A lone aspartate sits on a helix of the ribonuclease P protein component, the only acidic residue in a patch rich in arginines, prolines and other nonpolar side chains. That patch is the target site for a nanobody, followed here from edit to edit. Every structure and binding outcome below comes from computation, and none has been measured.

Target sequence: MPPAVSVCASSGISVLRKRSDFLKAARARRQGAGSMMVQARKRDAGEAEGIRVGFTCSKKVGNAVARNRAKRRLREAARLVLPDMGRPGWDYVLIGRPSDTASRPFDGLLDDLRRALRKLHAPKP

Starting nanobody: QLQLVESGGGLVQAGGSMRLSCAASRNVEYWIRGWHRQAPGKQRELVAKISYLRTTYADSVKGRFTISRDNTKNTVYLQMNSLKVEDTAVYYCAAFDPYKEKTYWGQGTQVTVSS

Residues are numbered sequentially along each chain, not by an antibody scheme, and the target's aspartate is Asp84. The nanobody meets the site with all three binding loops: CDR1 through Tyr30 and Ile32, CDR2 through Ser51 to Arg54, and CDR3 through Tyr99 and Glu101. Each trial edits the current lead, the best design so far, and is compared with it.

## Trial 1: Ser51 and Tyr52

What comes of changing serine 51 to valine and tyrosine 52 to leucine? The serine hydrogen-bonds to the target's Asp84 and Pro83 backbone, while the tyrosine rests against target Ile51 and Pro88.

Predicted binding is far weaker, so the starting design stays. The model cannot place the variant reliably. Losing the serine hydroxyl or the aromatic ring could be responsible.

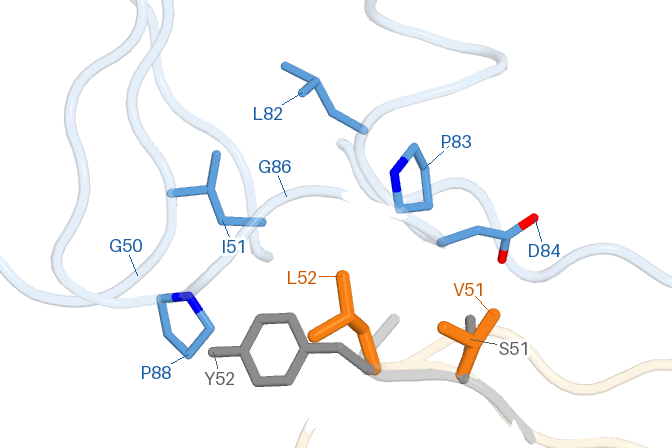
Serine 51 to valine and tyrosine 52 to leucine, laid onto the earlier pose near target Ile51, Pro83, Asp84 and Pro88, with old side chains gray, new ones orange and target residues blue. Each close-up shows one of several predicted models, with close polar atoms joined by dashes; the discussion ignores those that don't recur across predictions.

## Trial 2: Thr55 and Thr56

How about threonine 55 to isoleucine and threonine 56 to isoleucine? Neither CDR2 threonine keeps up a contact with the target.

The variant is about as likely to bind, by the model, and is set aside. The isoleucines find no lasting partner either, so their extra nonpolar surface probably goes unused.

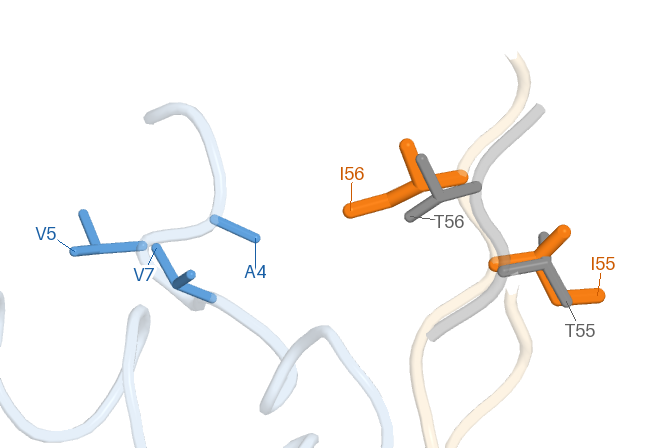
Threonines 55 and 56 to isoleucine, with target Ala4, Val5 and Val7.

## Trial 3: Lys100

What does lysine 100 to threonine do? This CDR3 lysine has no consistent contact with the target.

The edit is computed to be favorable and joins the current lead. Thr100 settles against target Pro123. That contact may explain the gain, as may removing a positive charge near an arginine-rich surface.

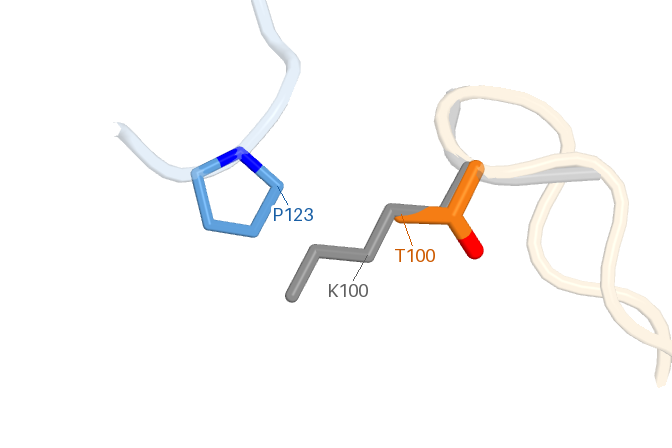
Lysine 100 to threonine, beside target Pro123.

## Trial 4: Tyr99

What if the edit is tyrosine 99 to serine? The tyrosine lies against target Met85, Arg87, Arg118, His121 and Ala122, and hydrogen-bonds to the Met85 backbone.

By the model, the variant is less likely to bind, and tyrosine stays. Ser99 touches only target His121, the pose shifts, and binder Arg54 loses a hydrogen bond to the target's Arg79 backbone. Serine has a hydroxyl too, but seems too short to span the gap between the target's helices.

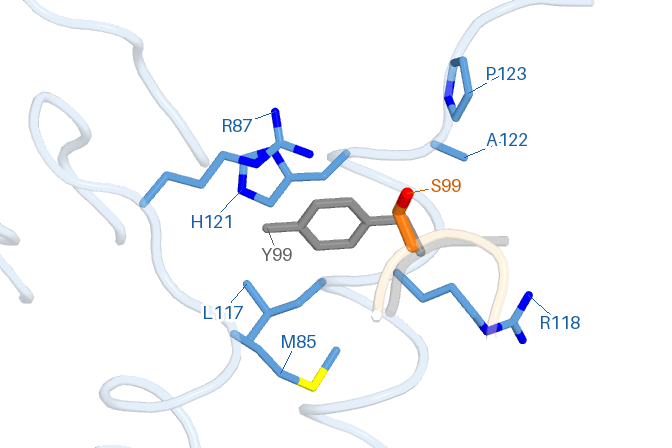
Tyrosine 99 to serine, among target Met85, Arg87, Arg118 and His121.

## Trial 5: Ile32, Leu53 and Tyr99

How do isoleucine 32 to phenylalanine, leucine 53 to tyrosine and tyrosine 99 to asparagine fare together? Ile32 touches target Asp84. Leu53 meets target Ser11, Gly12, Ile13 and Pro83, with a backbone hydrogen bond to that proline, and Tyr99 reaches from target Met85 to His121.

The combination is computed to be highly unfavorable and is dropped. No dependable pose emerges. The new rings may crowd the interface while asparagine leaves a gap, but the effects cannot be separated.

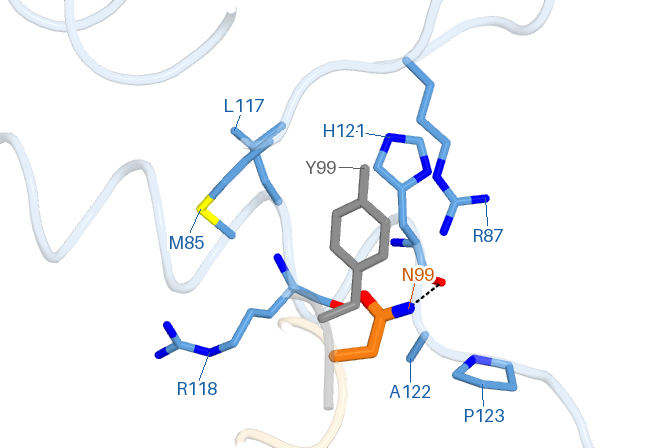
Tyrosine 99 to asparagine, with target Met85, Arg87, Arg118 and His121.

## Trial 6: Tyr30, Phe96 and Asp97

What follows from tyrosine 30 to asparagine, phenylalanine 96 to tyrosine and aspartate 97 to asparagine? Tyr30 leans on target Arg87 and Pro88, while the two CDR3 residues have no regular partner there.

Predicted binding is stronger, and all three edits carry forward. Asn30 touches only Arg87, and Tyr96 and Asn97 pick up no stable contact. The contacts neither explain the gain nor single out an edit.

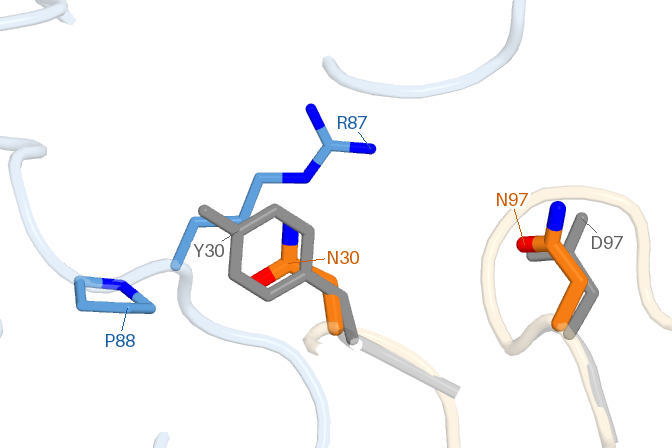
Tyrosine 30 to asparagine and aspartate 97 to asparagine, with target Arg87 and Pro88.

## Trial 7: Tyr52

What happens with tyrosine 52 to phenylalanine, which removes a hydroxyl? The ring sits against target Ile51 and Pro88.

Predicted binding is weaker, so the current lead keeps its tyrosine. Phe52 touches the same residues, leaving the loss unexplained by contacts. The hydroxyl may suit the partly polar surroundings.

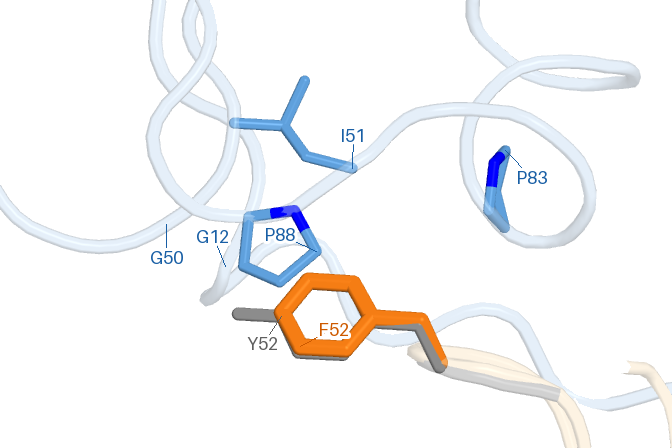
Tyrosine 52 to phenylalanine, near target Gly12, Ile51, Pro83 and Pro88.

## Trial 8: Ser51

How does the interface respond to serine 51 to asparagine? Serine's hydrogen bonds go to target Asp84 and the Pro83 backbone.

This edit is computed to be unfavorable and is not kept. Asn51 still bonds to Asp84 but merely touches Pro83, and the nanobody shifts. Binder Tyr52 takes over Leu53's backbone bond to Pro83 and its contact with target Ile13, and also bonds to the target's Gly12 backbone. Binder Arg54 loses its bond to target Leu80. The longer side chain appears to push CDR2 out of register.

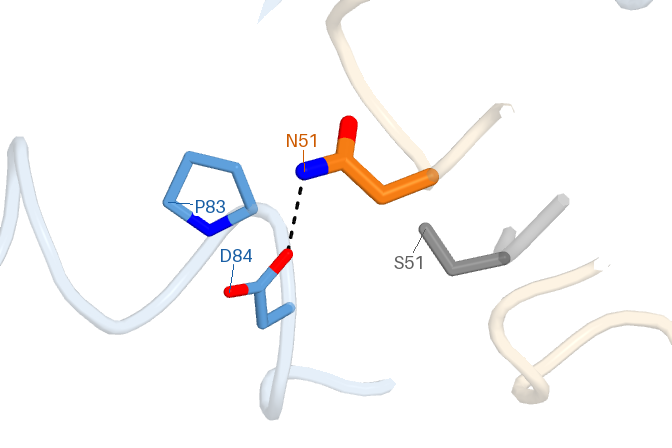
Serine 51 to asparagine, beside target Pro83 and Asp84.

## Trial 9: Arg54

What about arginine 54 to glutamine? The arginine lies along target Pro83 and Asp84, forms a salt bridge with the aspartate, and hydrogen-bonds to the backbone of target Arg79 and Leu80.

The model makes this variant far less likely to bind, and arginine stays. Gln54 retains only the Pro83 contact. Shorter and neutral, it presumably lacks both the reach for those backbone carbonyls and the charge to pair with Asp84.

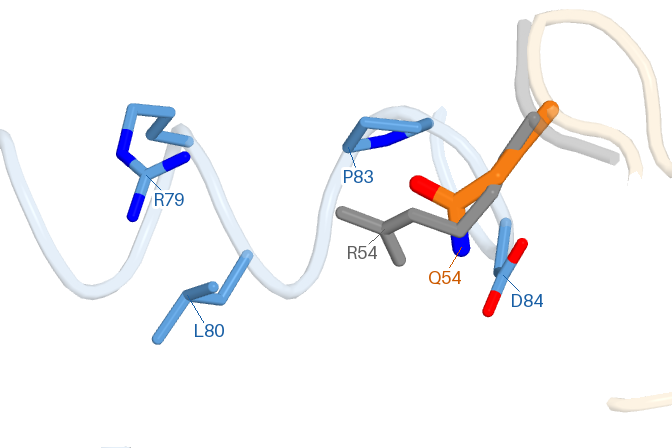
Arginine 54 to glutamine, with target Arg79, Leu80, Pro83 and Asp84.

## Trial 10: Tyr52 and Leu53

Where do tyrosine 52 to histidine and leucine 53 to asparagine take the design? Tyr52 covers target Ile51 and Pro88. Leu53 touches target Gly12, Ile13 and Pro83, and shares a backbone bond with the last.

Predicted binding is much weaker, and both edits are discarded. His52 keeps only Pro88. Asn53 still touches Pro83, but its hydrogen bond now goes to target Ser10. Binder Tyr99 also loses target Arg118 and Ala122. Polar side chains probably make a poor cover for this largely nonpolar patch.

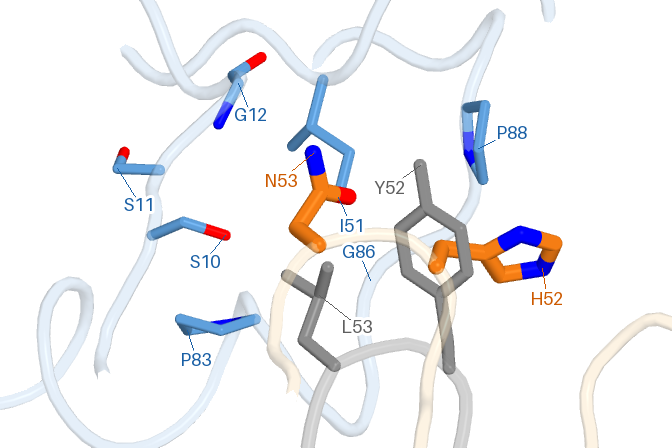
Tyrosine 52 to histidine and leucine 53 to asparagine, near target Ser10, Gly12, Ile51, Pro83 and Pro88.

## Trial 11: Glu29, Asn30 and Thr55

What is the effect of glutamate 29 to arginine, asparagine 30 to tyrosine and threonine 55 to isoleucine? Glu29 grazes target Pro88, Asn30 touches target Arg87, and Thr55 has no lasting contact.

Predicted binding is essentially unchanged, and the current lead stands. Tyr30 reaches both Arg87 and Pro88, while Arg29 and Ile55 hold no contact. These positions look peripheral, although opposing effects could cancel.

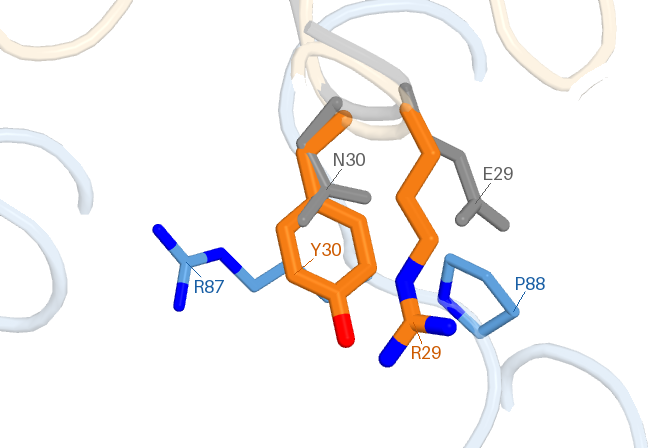
Glutamate 29 to arginine and asparagine 30 to tyrosine, with target Arg87 and Pro88.

## Trial 12: Asn30, Leu53 and Pro98

What do asparagine 30 to arginine, leucine 53 to tyrosine and proline 98 to leucine add up to? Asn30 meets target Arg87, and Leu53 sits by target Gly12, Ile13 and Pro83. Pro98 rests on target Met85, its backbone hydrogen-bonded to target Arg118.

This design is much less likely to bind, by the model, and is dropped. Its pose is uncertain. Charge repulsion from Arg87, crowding at binder position 53 and a looser CDR3 are all possible causes.

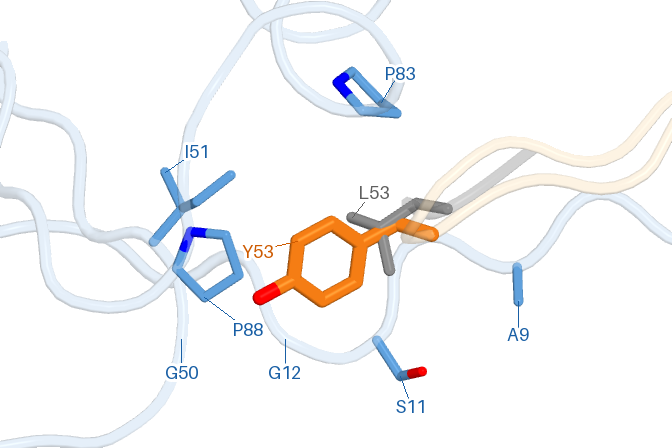
Leucine 53 to tyrosine, near target Ser11, Gly12, Ile51 and Pro83.

## Trial 13: Ser51, Tyr52 and Tyr99

How does the design take serine 51 to tryptophan, tyrosine 52 to serine and tyrosine 99 to isoleucine? On the target, the serine bonds to Pro83 and Asp84, the first tyrosine touches Ile51 and Pro88, and the second lies between Met85 and His121.

The set is computed to be strongly unfavorable, leaving the current lead in place. With no trustworthy pose, the cause is a guess: tryptophan may not fit where serine did, and both tyrosine rings are gone.

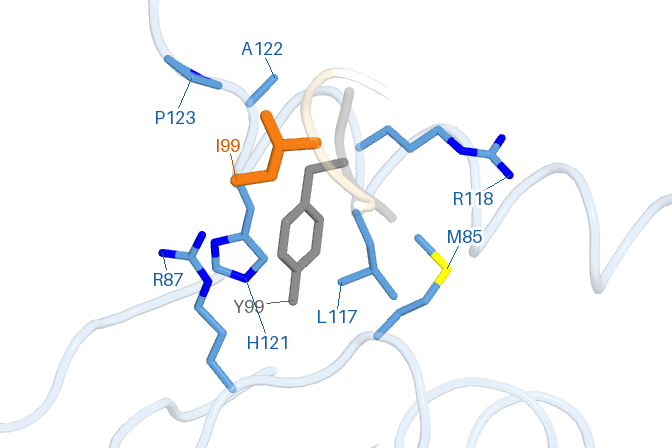
Tyrosine 99 to isoleucine, laid onto the earlier pose among target Met85, Arg87, Arg118 and His121.

## Trial 14: Ile32, Arg54 and Pro98

What results from isoleucine 32 to lysine, arginine 54 to lysine and proline 98 to tyrosine? Ile32 touches target Asp84, Arg54 forms the salt bridge with it, and Pro98 meets target Met85 and Arg118.

Predicted binding is far weaker, and none of the edits survives. The model settles on no clear placement. Lysine keeps the charge but cannot copy arginine's spread of hydrogen bonds, though either of the other edits could matter as much.

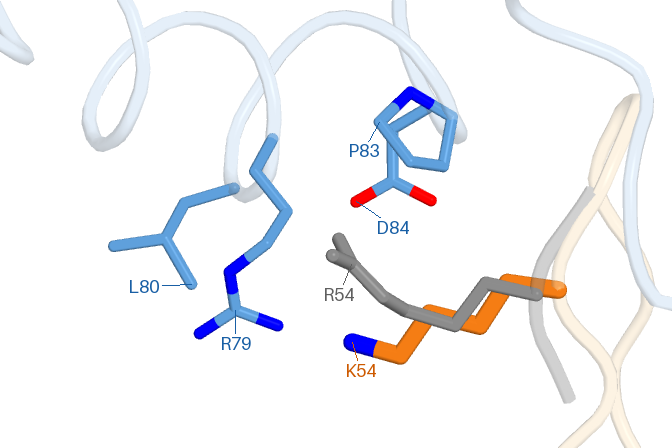
Arginine 54 to lysine, with target Arg79, Leu80, Pro83 and Asp84.

## Trial 15: Trp31 and Arg33

What of tryptophan 31 to tyrosine and arginine 33 to leucine? These CDR1 residues flank Ile32, and neither stays in touch with the target.

The variant is more likely to bind, by the model, and becomes the current lead. Neither new residue makes a lasting contact, so any benefit seems indirect. The pair might steady the loop, or less positive charge might suit this basic target.

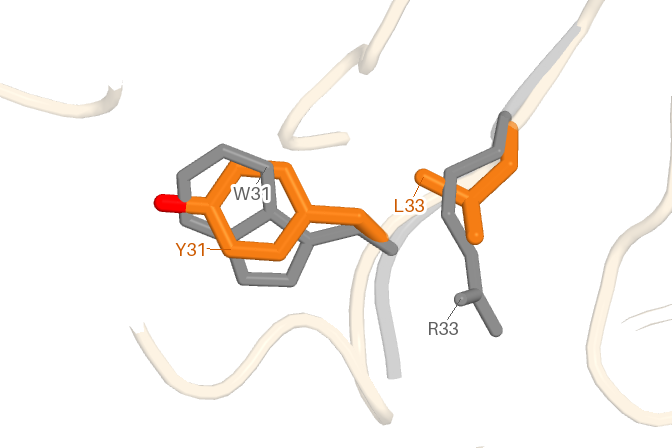
Tryptophan 31 to tyrosine and arginine 33 to leucine, with no target residue near enough to draw.

## Trial 16: Asn30

What does asparagine 30 to tyrosine do alone? In the current lead, Asn30 both touches and hydrogen-bonds to target Arg87.

The edit is computed to be about neutral, and asparagine stays. Tyr30 lies against Arg87 without the hydrogen bond. Either residue seems to serve, which hints that the gain in trial 6 owes something to its CDR3 edits.

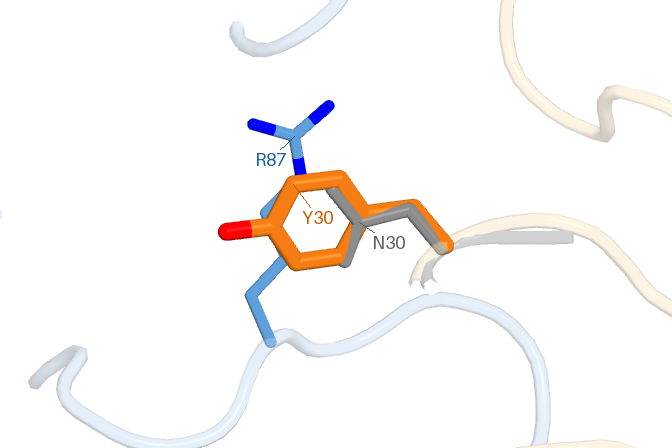
Asparagine 30 to tyrosine, beside target Arg87.

## What this target wants

The best design overall comes from trial 15: QLQLVESGGGLVQAGGSMRLSCAASRNVENYILGWHRQAPGKQRELVAKISYLRTTYADSVKGRFTISRDNTKNTVYLQMNSLKVEDTAVYYCAAYNPYTEKTYWGQGTQVTVSS

It differs from the start by Asn30, Tyr31, Leu33, Tyr96, Asn97 and Thr100. Its predicted binding is far stronger, and its interface is modelled with confidence.

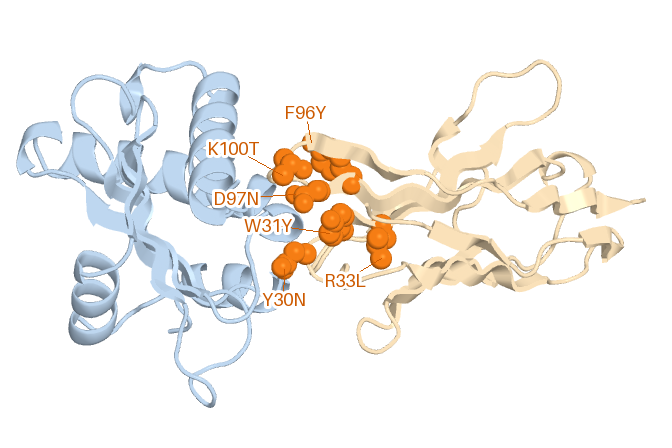
The whole final complex, with the target pale blue, the nanobody pale orange and side chains that differ from the start as orange spheres.

The predictions favor a CDR2 fitted closely around the target's Pro83 and Asp84. On the binder, that means a small hydrogen-bonding serine at 51 and an arginine at 54 that reaches both the aspartate and the helix backbone. Between them, tyrosine is preferred to phenylalanine at 52, and leucine at 53 covers nonpolar surface, though it is never edited alone.

In CDR3, the predictions favor tyrosine at 99, spanning target Met85 and His121, and threonine over lysine at 100. Binder Ile32 and Pro98 are changed only alongside other edits, and Glu101, salt-bridged to target Arg118, is untested, so their individual worth is uncertain.

The edits to avoid, by the model, are those that enlarge binder position 51, make 52 and 53 smaller or more polar together, neutralize 54 or shrink 99. Positions 30, 55 and 56 tolerate the changes tried. The computed gains all come from around the edge of the interface, with its core left intact.